# Mutating a minibinder against a Sphingomonas BLUF domain-containing protein

The target is a BLUF domain-containing protein from Sphingomonas.

Target sequence: MLRICYTSQATDAGNPGQLLAITEASWELNRLAGITGLLLFDGRRFLQALEGPDAAVADCYGRIARDERHFDIRVIFNTAIARREFGDWSMRRRLLDQTRREAFRQTVMGDVAGVSDMHLRAFFVGFAALGEQ

Starting binder sequence: MRRYKEYDFGNFVIRRYVEESEDSVKLYAVIFKRDENGNLYMVAAALAEGKKLDEEVKKEFIKKLEKLAKNPKFSEELREAIKKFIEELKKQ

In silico complex, binder last:
Amino acid sequence: MLRICYTSQATDAGNPGQLLAITEASWELNRLAGITGLLLFDGRRFLQALEGPDAAVADCYGRIARDERHFDIRVIFNTAIARREFGDWSMRRRLLDQTRREAFRQTVMGDVAGVSDMHLRAFFVGFAALGEQ
Amino acid sequence: MRRYKEYDFGNFVIRRYVEESEDSVKLYAVIFKRDENGNLYMVAAALAEGKKLDEEVKKEFIKKLEKLAKNPKFSEELREAIKKFIEELKKQ
């Protein structure tokens, strides 16, 4: 199995409709292909982990990399894995509500509480904390 | 409660957080690279957890950072910034 984790920037920052459109277009295809993961959107940036069969994950990432609704795509992890970290559910999605930033943080902390890979967990925790002053 | 401090090492900025609750603590850092336009983007992170803010969780956090500083996929410049950050933490 393969895990790919990447960050990117939304082409139309601050538009929550971009996350909805991206996730709905890929949701059923990802589920049928056996892809699991977590997708975060903070109003400007995406962070996503994708896990599953090697070919399915590579094909899914290929479509994501060509999507013009985001840019500045940076791969953080591209690794062979023996087991999933997000296998209990399909692609989970979390959007930051700017008026409830602490609720977003706590939700993400819960989502990754069972993640055994420290670097993977730390990246999601850190992303959810961005913009705090 | 949660608090953080920034450490600026030129091409890299590291934001270190301390998050405490009744029976847990999290020490974590987000490491940013500064691009040619001055924009920051995440390139690495580290996390240690414990029951309280004590020497055990601090040692574990440094150990995680030391492992991160040895990552062969990182640039030499990034590894050096992490080492400087570790030195700053040991002074405190």

Every structure and outcome here is computed rather than measured, with binding predicted from a model's assessment of the interface.

## Candidate 1: E19F

E19F, on the binder's second strand, ranks worse than the starting design, which remains the running best. Glu19 forms a salt bridge with target Arg105, and phenylalanine has no charge with which to replace it. Losing that pairing is a plausible cause, although the candidate cannot be placed reliably on the target, so the ring's own contacts are unknown.

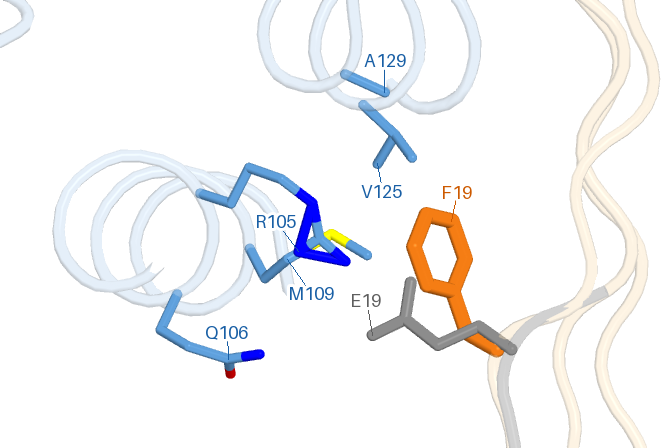
E19F is overlaid on the earlier design's pose, with the old side chain in gray, the new one in orange and target residues, including Arg105 and Met109, in blue. Throughout, dashed lines are the polar contacts of just the one model drawn; only those that persist from model to model count as bonds in the text.

## Candidate 2: R15M

R15M, also on the second strand, is expected to hurt and is set aside. Binder Arg15 only grazes target Leu130 and Gln133, and the methionine variant has no dependable binding geometry. Methionine keeps a long, flexible chain but gives up the charge and hydrogen-bond donors. These may matter, though such faint contacts do not explain the result.

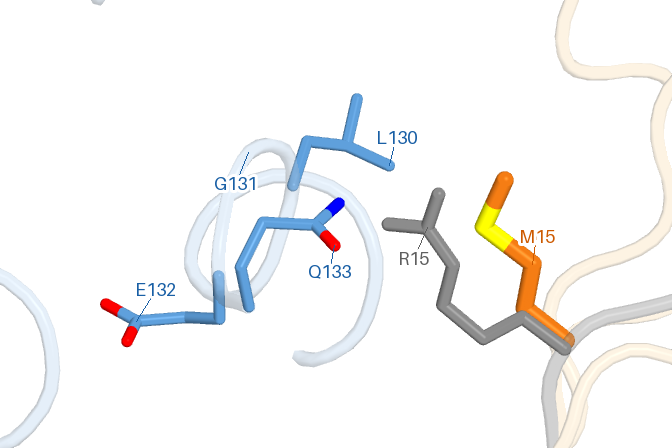
R15M is superimposed on the earlier pose beside target Leu130, Gly131, Glu132 and Gln133.

## Candidate 3: Y17R

Y17R brings a large predicted gain and becomes the running best. On the binder's second strand, Tyr17 rests against target Ala129, whereas Arg17 lies against target Arg105 and Leu130. Other binder residues change their contacts too: Tyr4 and Arg15 now pack against Leu130, and Arg15 hydrogen-bonds to its backbone. Binder Arg2 stops packing against target Arg105 and Glu132.

The mutation trades one close approach of like charges for another, since Arg17 nears target Arg105 as Arg2 leaves it. The benefit may therefore come from the way several binder residues now gather around Leu130.

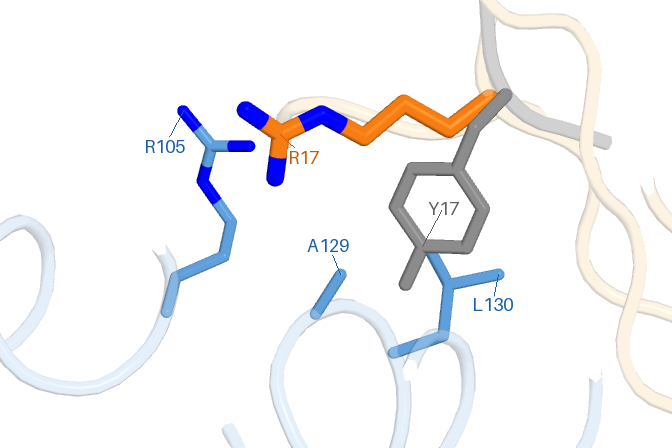
Y17R is shown with target Arg105, Ala129 and Leu130.

## Candidate 4: A44F

On the binder's fourth strand, A44F is predicted to be very damaging, so alanine stays. Ala44 lightly touches target His119 and Phe123, and the much larger Phe44 still only brushes Phe123. Elsewhere, binder Met42 gains contact with target Gly126, and binder Asp35 is no longer near the like-charged target Asp72. Neither change looks harmful, so the contacts leave the loss unexplained; the ring may simply be hard to accommodate.

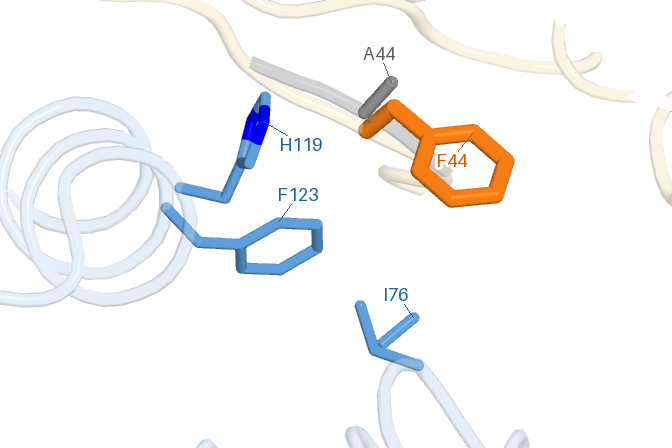
A44F appears alongside target Ile76, His119 and Phe123.

## Candidate 5: S21K

S21K is a predicted loss and is not carried forward. Ser21, on the binder's second strand, has no lasting contact with the target, and Lys21 only just reaches target Gln106. The mutation adds a positive charge without forming a salt bridge, but the contacts offer no clear cause.

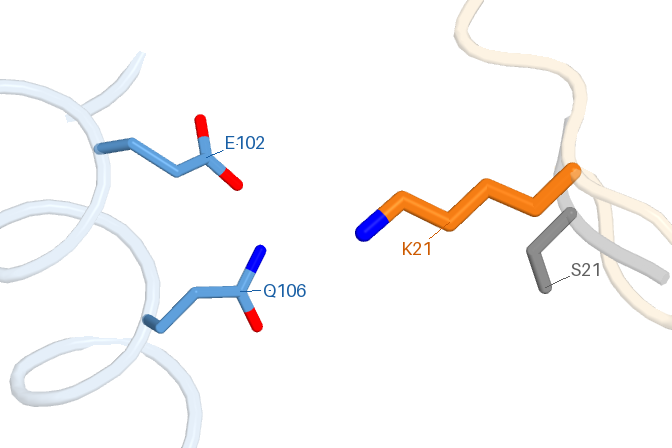
S21K is drawn with target Glu102 and Gln106.

## Candidate 6: Y41L

Y41L ranks far worse than the running best and is dropped. Tyr41, on the binder's fourth strand, both lies against target Arg74 and hydrogen-bonds to it. Leu41 touches target Arg74 and Asp72 but loses the hydrogen bond, and binder Leu68 parts from target His119. The result suggests that nonpolar contact alone is a poor substitute for tyrosine, whose flat ring and hydroxyl both suit an arginine neighbor.

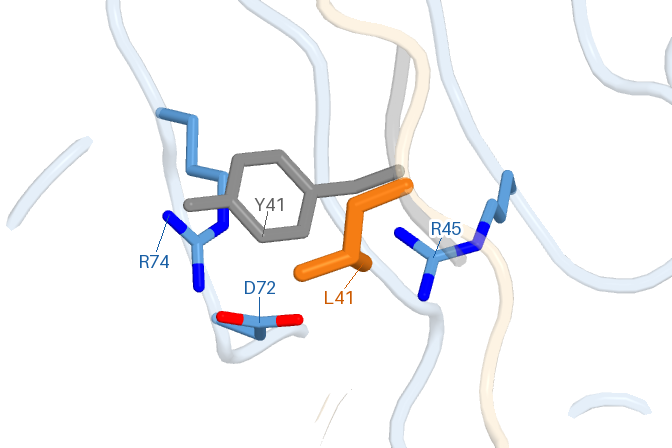
Y41L is shown near target Arg45, Asp72 and Arg74.

## Candidate 7: A45M

A45M is expected to reduce affinity sharply, and the running best stands. Ala45, on the binder's fourth strand, nestles against target Ala122 and Phe123 while its backbone hydrogen-bonds to target His119. With methionine, no trustworthy complex emerges. A backbone hydrogen bond requires a close approach, so a long side chain probably holds the strand too far from the target helix.

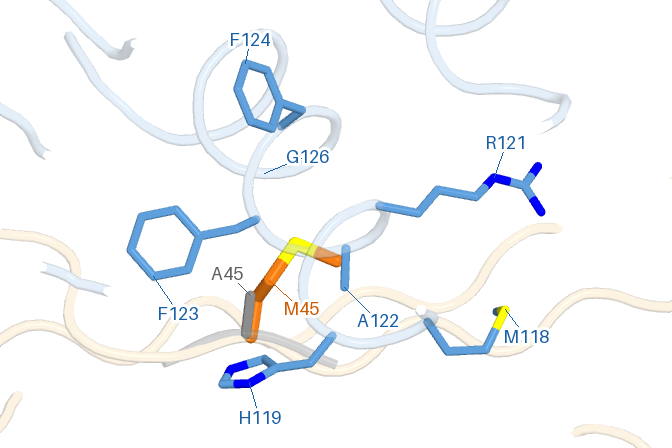
A45M is laid onto the earlier pose among target residues including His119, Ala122 and Phe123.

## Candidate 8: A45I

A45I, at the same binder position, gives a large predicted loss, so Ala45 is retained. Alanine's snug fit against target Ala122 and Phe123 gives way to an uncertain placement of the binder. Isoleucine is branched and stiff where methionine is linear and flexible, yet both fare badly. Their shared extra bulk is the likely problem, and greater hydrophobicity does not appear to offset it.

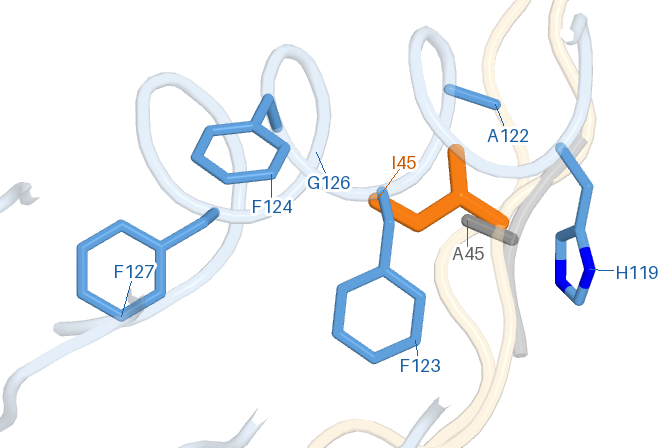
A45I is overlaid on the earlier pose near target His119, Ala122, Phe123 and Gly126.

## Candidate 9: R15L

R15L is predicted to be highly damaging and is discarded. In the running best, binder Arg15 leans on target Leu130 and hydrogen-bonds to the backbone of Leu130 and Gly131, where a target helix gives way to a loop. The leucine variant cannot be positioned with confidence. Helix ends like this often expose carbonyl oxygens, and leucine's inability to donate side-chain hydrogen bonds to them may account for the loss.

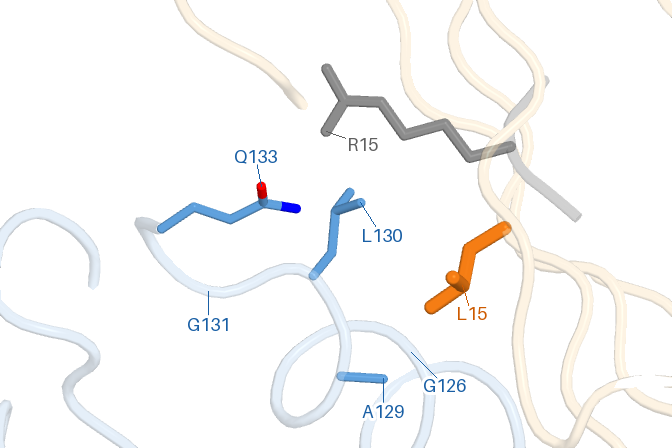
R15L appears with target residues including Ala129, Leu130 and Gly131.

## Candidate 10: M1G

M1G is expected to help, and it joins Y17R in the running best. The position lies in the loop at the binder's amino terminus, where neither methionine nor glycine makes a persistent contact with the target. Glycine removes a hydrophobic side chain and frees the backbone, which could have an indirect effect, but no contact explains the gain.

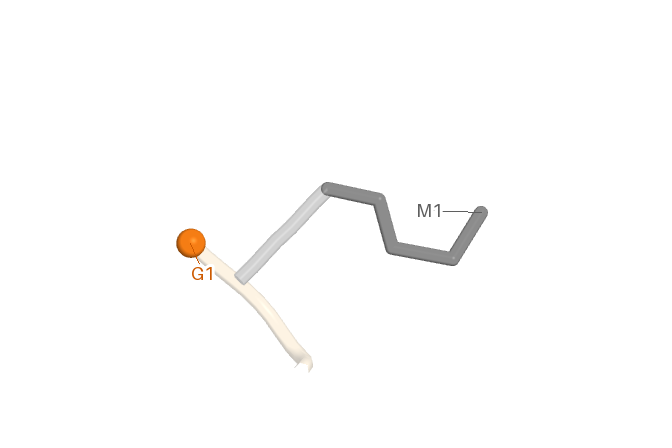
M1G is shown with the old binder laid onto the new pose and no target residue near enough to draw.

## Candidate 11: M42L

With M42L, on the binder's fourth strand, the design ranks far worse, and methionine is kept. Met42 packs against target Phe123 and Phe127, whereas the leucine variant yields no reliable arrangement. Both side chains are hydrophobic and similar in size, which points to shape: an unbranched chain with a polarizable sulfur may settle against aromatic rings in a way that branched leucine cannot.

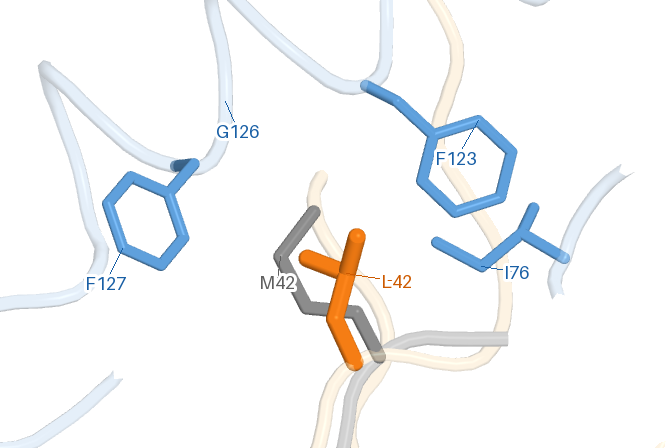
M42L is drawn with target Ile76, Phe123, Gly126 and Phe127.

## Candidate 12: M42R

M42R is expected to hurt badly, leaving the running best unchanged. It replaces the binder methionine that meets target Phe123 and Phe127, and the resulting complex is too uncertain to interpret. Arginine is long and flexible but brings a charge to a nonpolar patch. Taken with M42L, this suggests that the position needs both methionine's shape and its hydrophobic character.

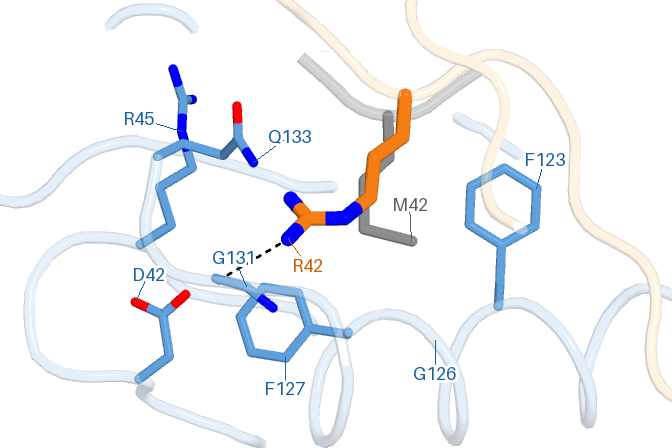
M42R is shown among target residues including Asp42, Arg45, Phe123 and Phe127.

## Candidate 13: R17Y

R17Y, which restores the original residue on the binder's second strand, is a large predicted loss and is not adopted. Arg17 now forms a salt bridge with target Glu102 as well as lying against target Arg105 and Leu130. With tyrosine back, the binder has no well-defined placement. The reversal supports the value of arginine here even with M1G present, and Glu102 may help offset the nearby positive charge of Arg105.

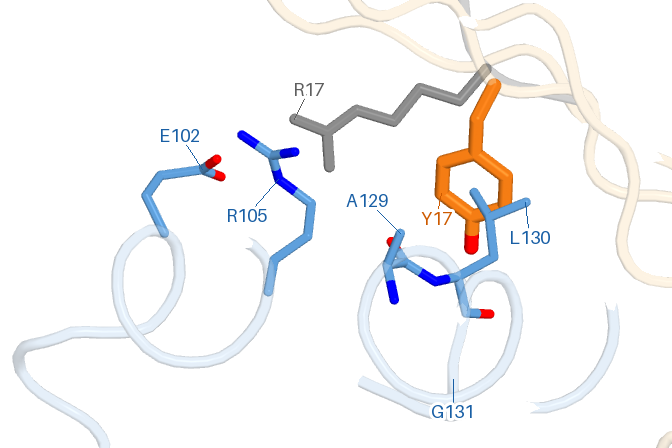
R17Y is superimposed on the earlier pose near target Glu102, Arg105, Ala129 and Leu130.

## Candidate 14: R15T

R15T is expected to reduce affinity greatly, so Arg15 remains. This binder arginine hydrogen-bonds to the backbone of target Leu130 and Gly131, packs against Leu130 and, in the current model, forms a salt bridge with target Glu132. The threonine variant gives no credible binding geometry. Threonine can donate a hydrogen bond but is short, so the results for methionine, leucine and threonine together suggest a need for both reach and a polar, charged tip.

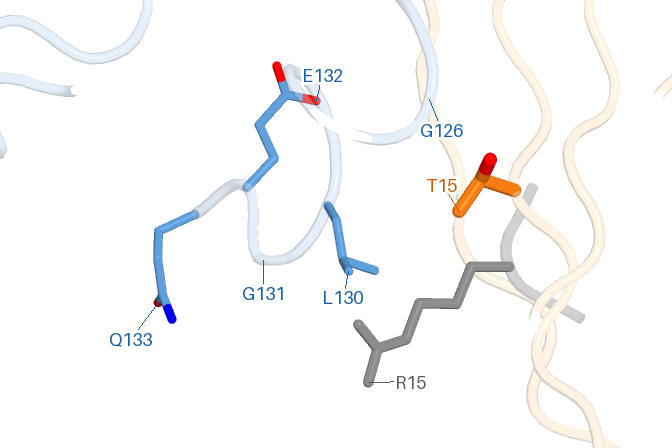
R15T appears beside target residues including Leu130, Gly131 and Glu132.

## Candidate 15: K26I

K26I, on the binder's third strand, is predicted to be advantageous and enters the running best. Lys26 rests against target Met109, while Ile26 only skims target Met109 and Arg121. The added packing appears elsewhere: binder Glu19 meets target Arg105, binder Tyr28 meets target Gly126, and binder Leu47 meets target Met118. Isoleucine favors strands and removes a positive charge near target Arg121, so it may help by letting its neighbors sit more closely.

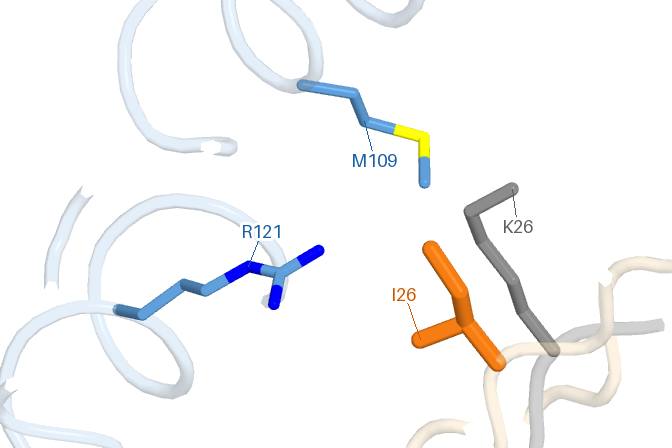
K26I is shown with target Met109 and Arg121.

## Candidate 16: R2S

R2S is predicted to be tolerated, ranking about level with the running best, which it does not replace. Neither Arg2 nor Ser2, in the binder's terminal loop, holds a steady contact with the target, although binder Tyr28 loses its contact with target Gly126. Arg2 pairs with target Glu132 in the starting design but appears dispensable by this stage, showing how a residue's role can depend on other mutations.

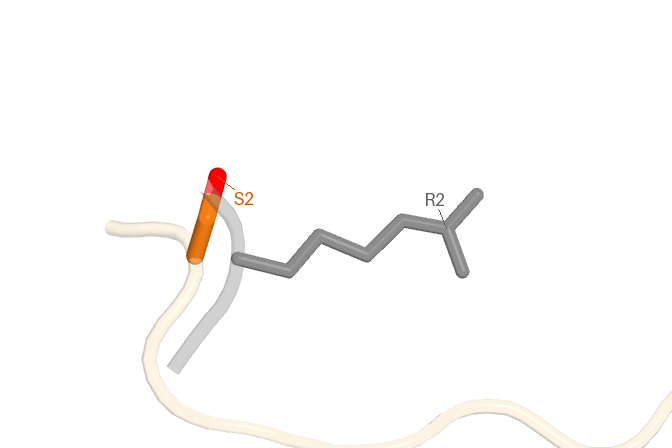
R2S is shown with no target residue close enough to include.

## Candidate 17: F12Y

F12Y makes essentially no predicted difference, and the running best keeps Phe12. This second-strand binder position has no stable contact with the target, with or without the added hydroxyl. Binder Leu47 stops packing against target Met118, apparently at little cost, a reminder that an individual modelled contact can come and go without shifting the outcome.

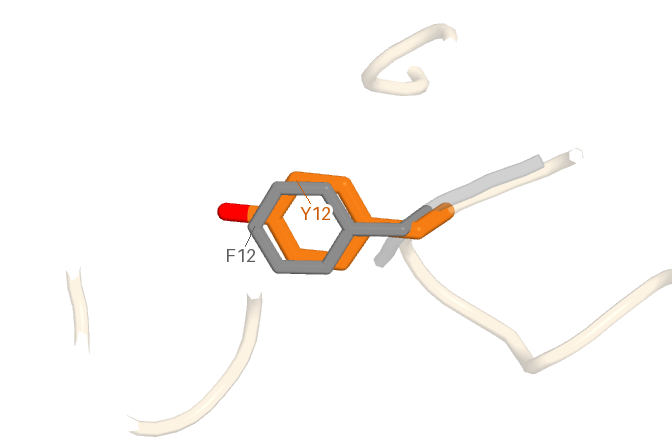
F12Y is drawn without target residues, as none lies near enough.

## Candidate 18: R17F

R17F ranks far worse, and arginine stays on the binder's second strand. Phe17 lies against target Ala129 and Leu130 but lacks the salt bridge from Arg17 to target Glu102. Binder Phe32 gains contact with Leu130, while binder Tyr4 and Arg15 lose theirs, including the hydrogen bond from Arg15 to its backbone. Since tyrosine is also disfavored here, an aromatic ring seems unable to support the arrangement that arginine allows, even though it avoids the like charges at target Arg105.

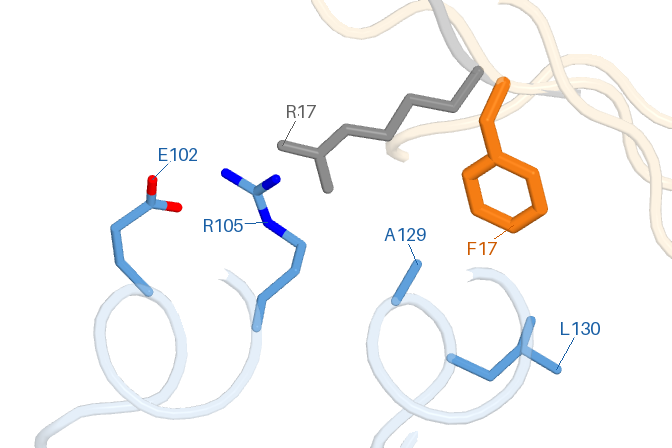
R17F appears with target Glu102, Arg105, Ala129 and Leu130.

## The design carrying M1G, Y17R and K26I

The best design overall combines M1G, Y17R and K26I. It ranks far better than the starting design, and its interface is predicted with confidence.

Final binder sequence: GRRYKEYDFGNFVIRRRVEESEDSVILYAVIFKRDENGNLYMVAAALAEGKKLDEEVKKEFIKKLEKLAKNPKFSEELREAIKKFIEELKKQ

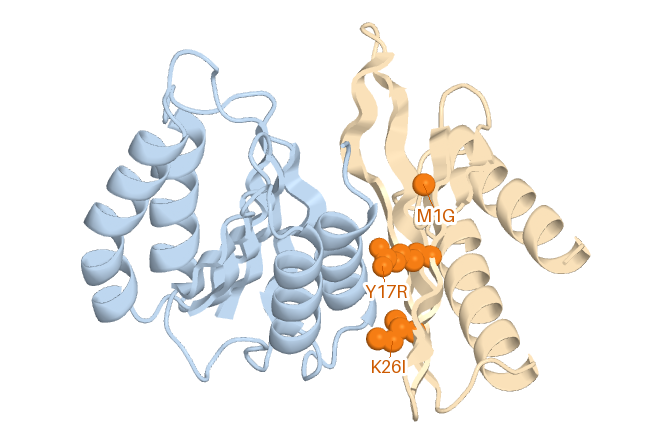
The whole final complex shows the target in pale blue and the binder in pale orange, with orange spheres marking M1G, Y17R and K26I.

## What the predictions favor against this target

The predictions favor a binder sheet lying close against the target helix that runs from Met118 to Leu130. At the center, they prefer a small alanine at binder position 45, facing target Ala122 and Phe123, and a flexible, nonpolar methionine at position 42, facing target Phe123 and Phe127. Binder Tyr28, Val30, Leu47 and Leu68 extend the packing along this helix, although no mutation tests them.

Around that center, the preferred side chains combine packing with polar bonds. Binder Arg15 reaches the backbone of target Leu130 and Gly131, binder Arg17 pairs with target Glu102 while touching Leu130, and binder Tyr41 hydrogen-bonds to target Arg74. Binder Glu19 supplies a negative partner for target Arg105. Further modelled salt bridges, both untested, join binder Arg3 to target Glu102 and binder Glu49 to target Arg121. Isoleucine at binder position 26 and glycine at position 1 are also favored, probably for indirect reasons, while the mutations tried at positions 2 and 12 matter little.

On the binder, the predictions argue against added bulk at positions 44 and 45, leucine or arginine at 42, aromatic rings at 17 and lysine at 21. They also discourage exchanging Arg15, Glu19 or Tyr41 for side chains that cannot make the same polar contacts, even when the replacement offers more hydrophobic character.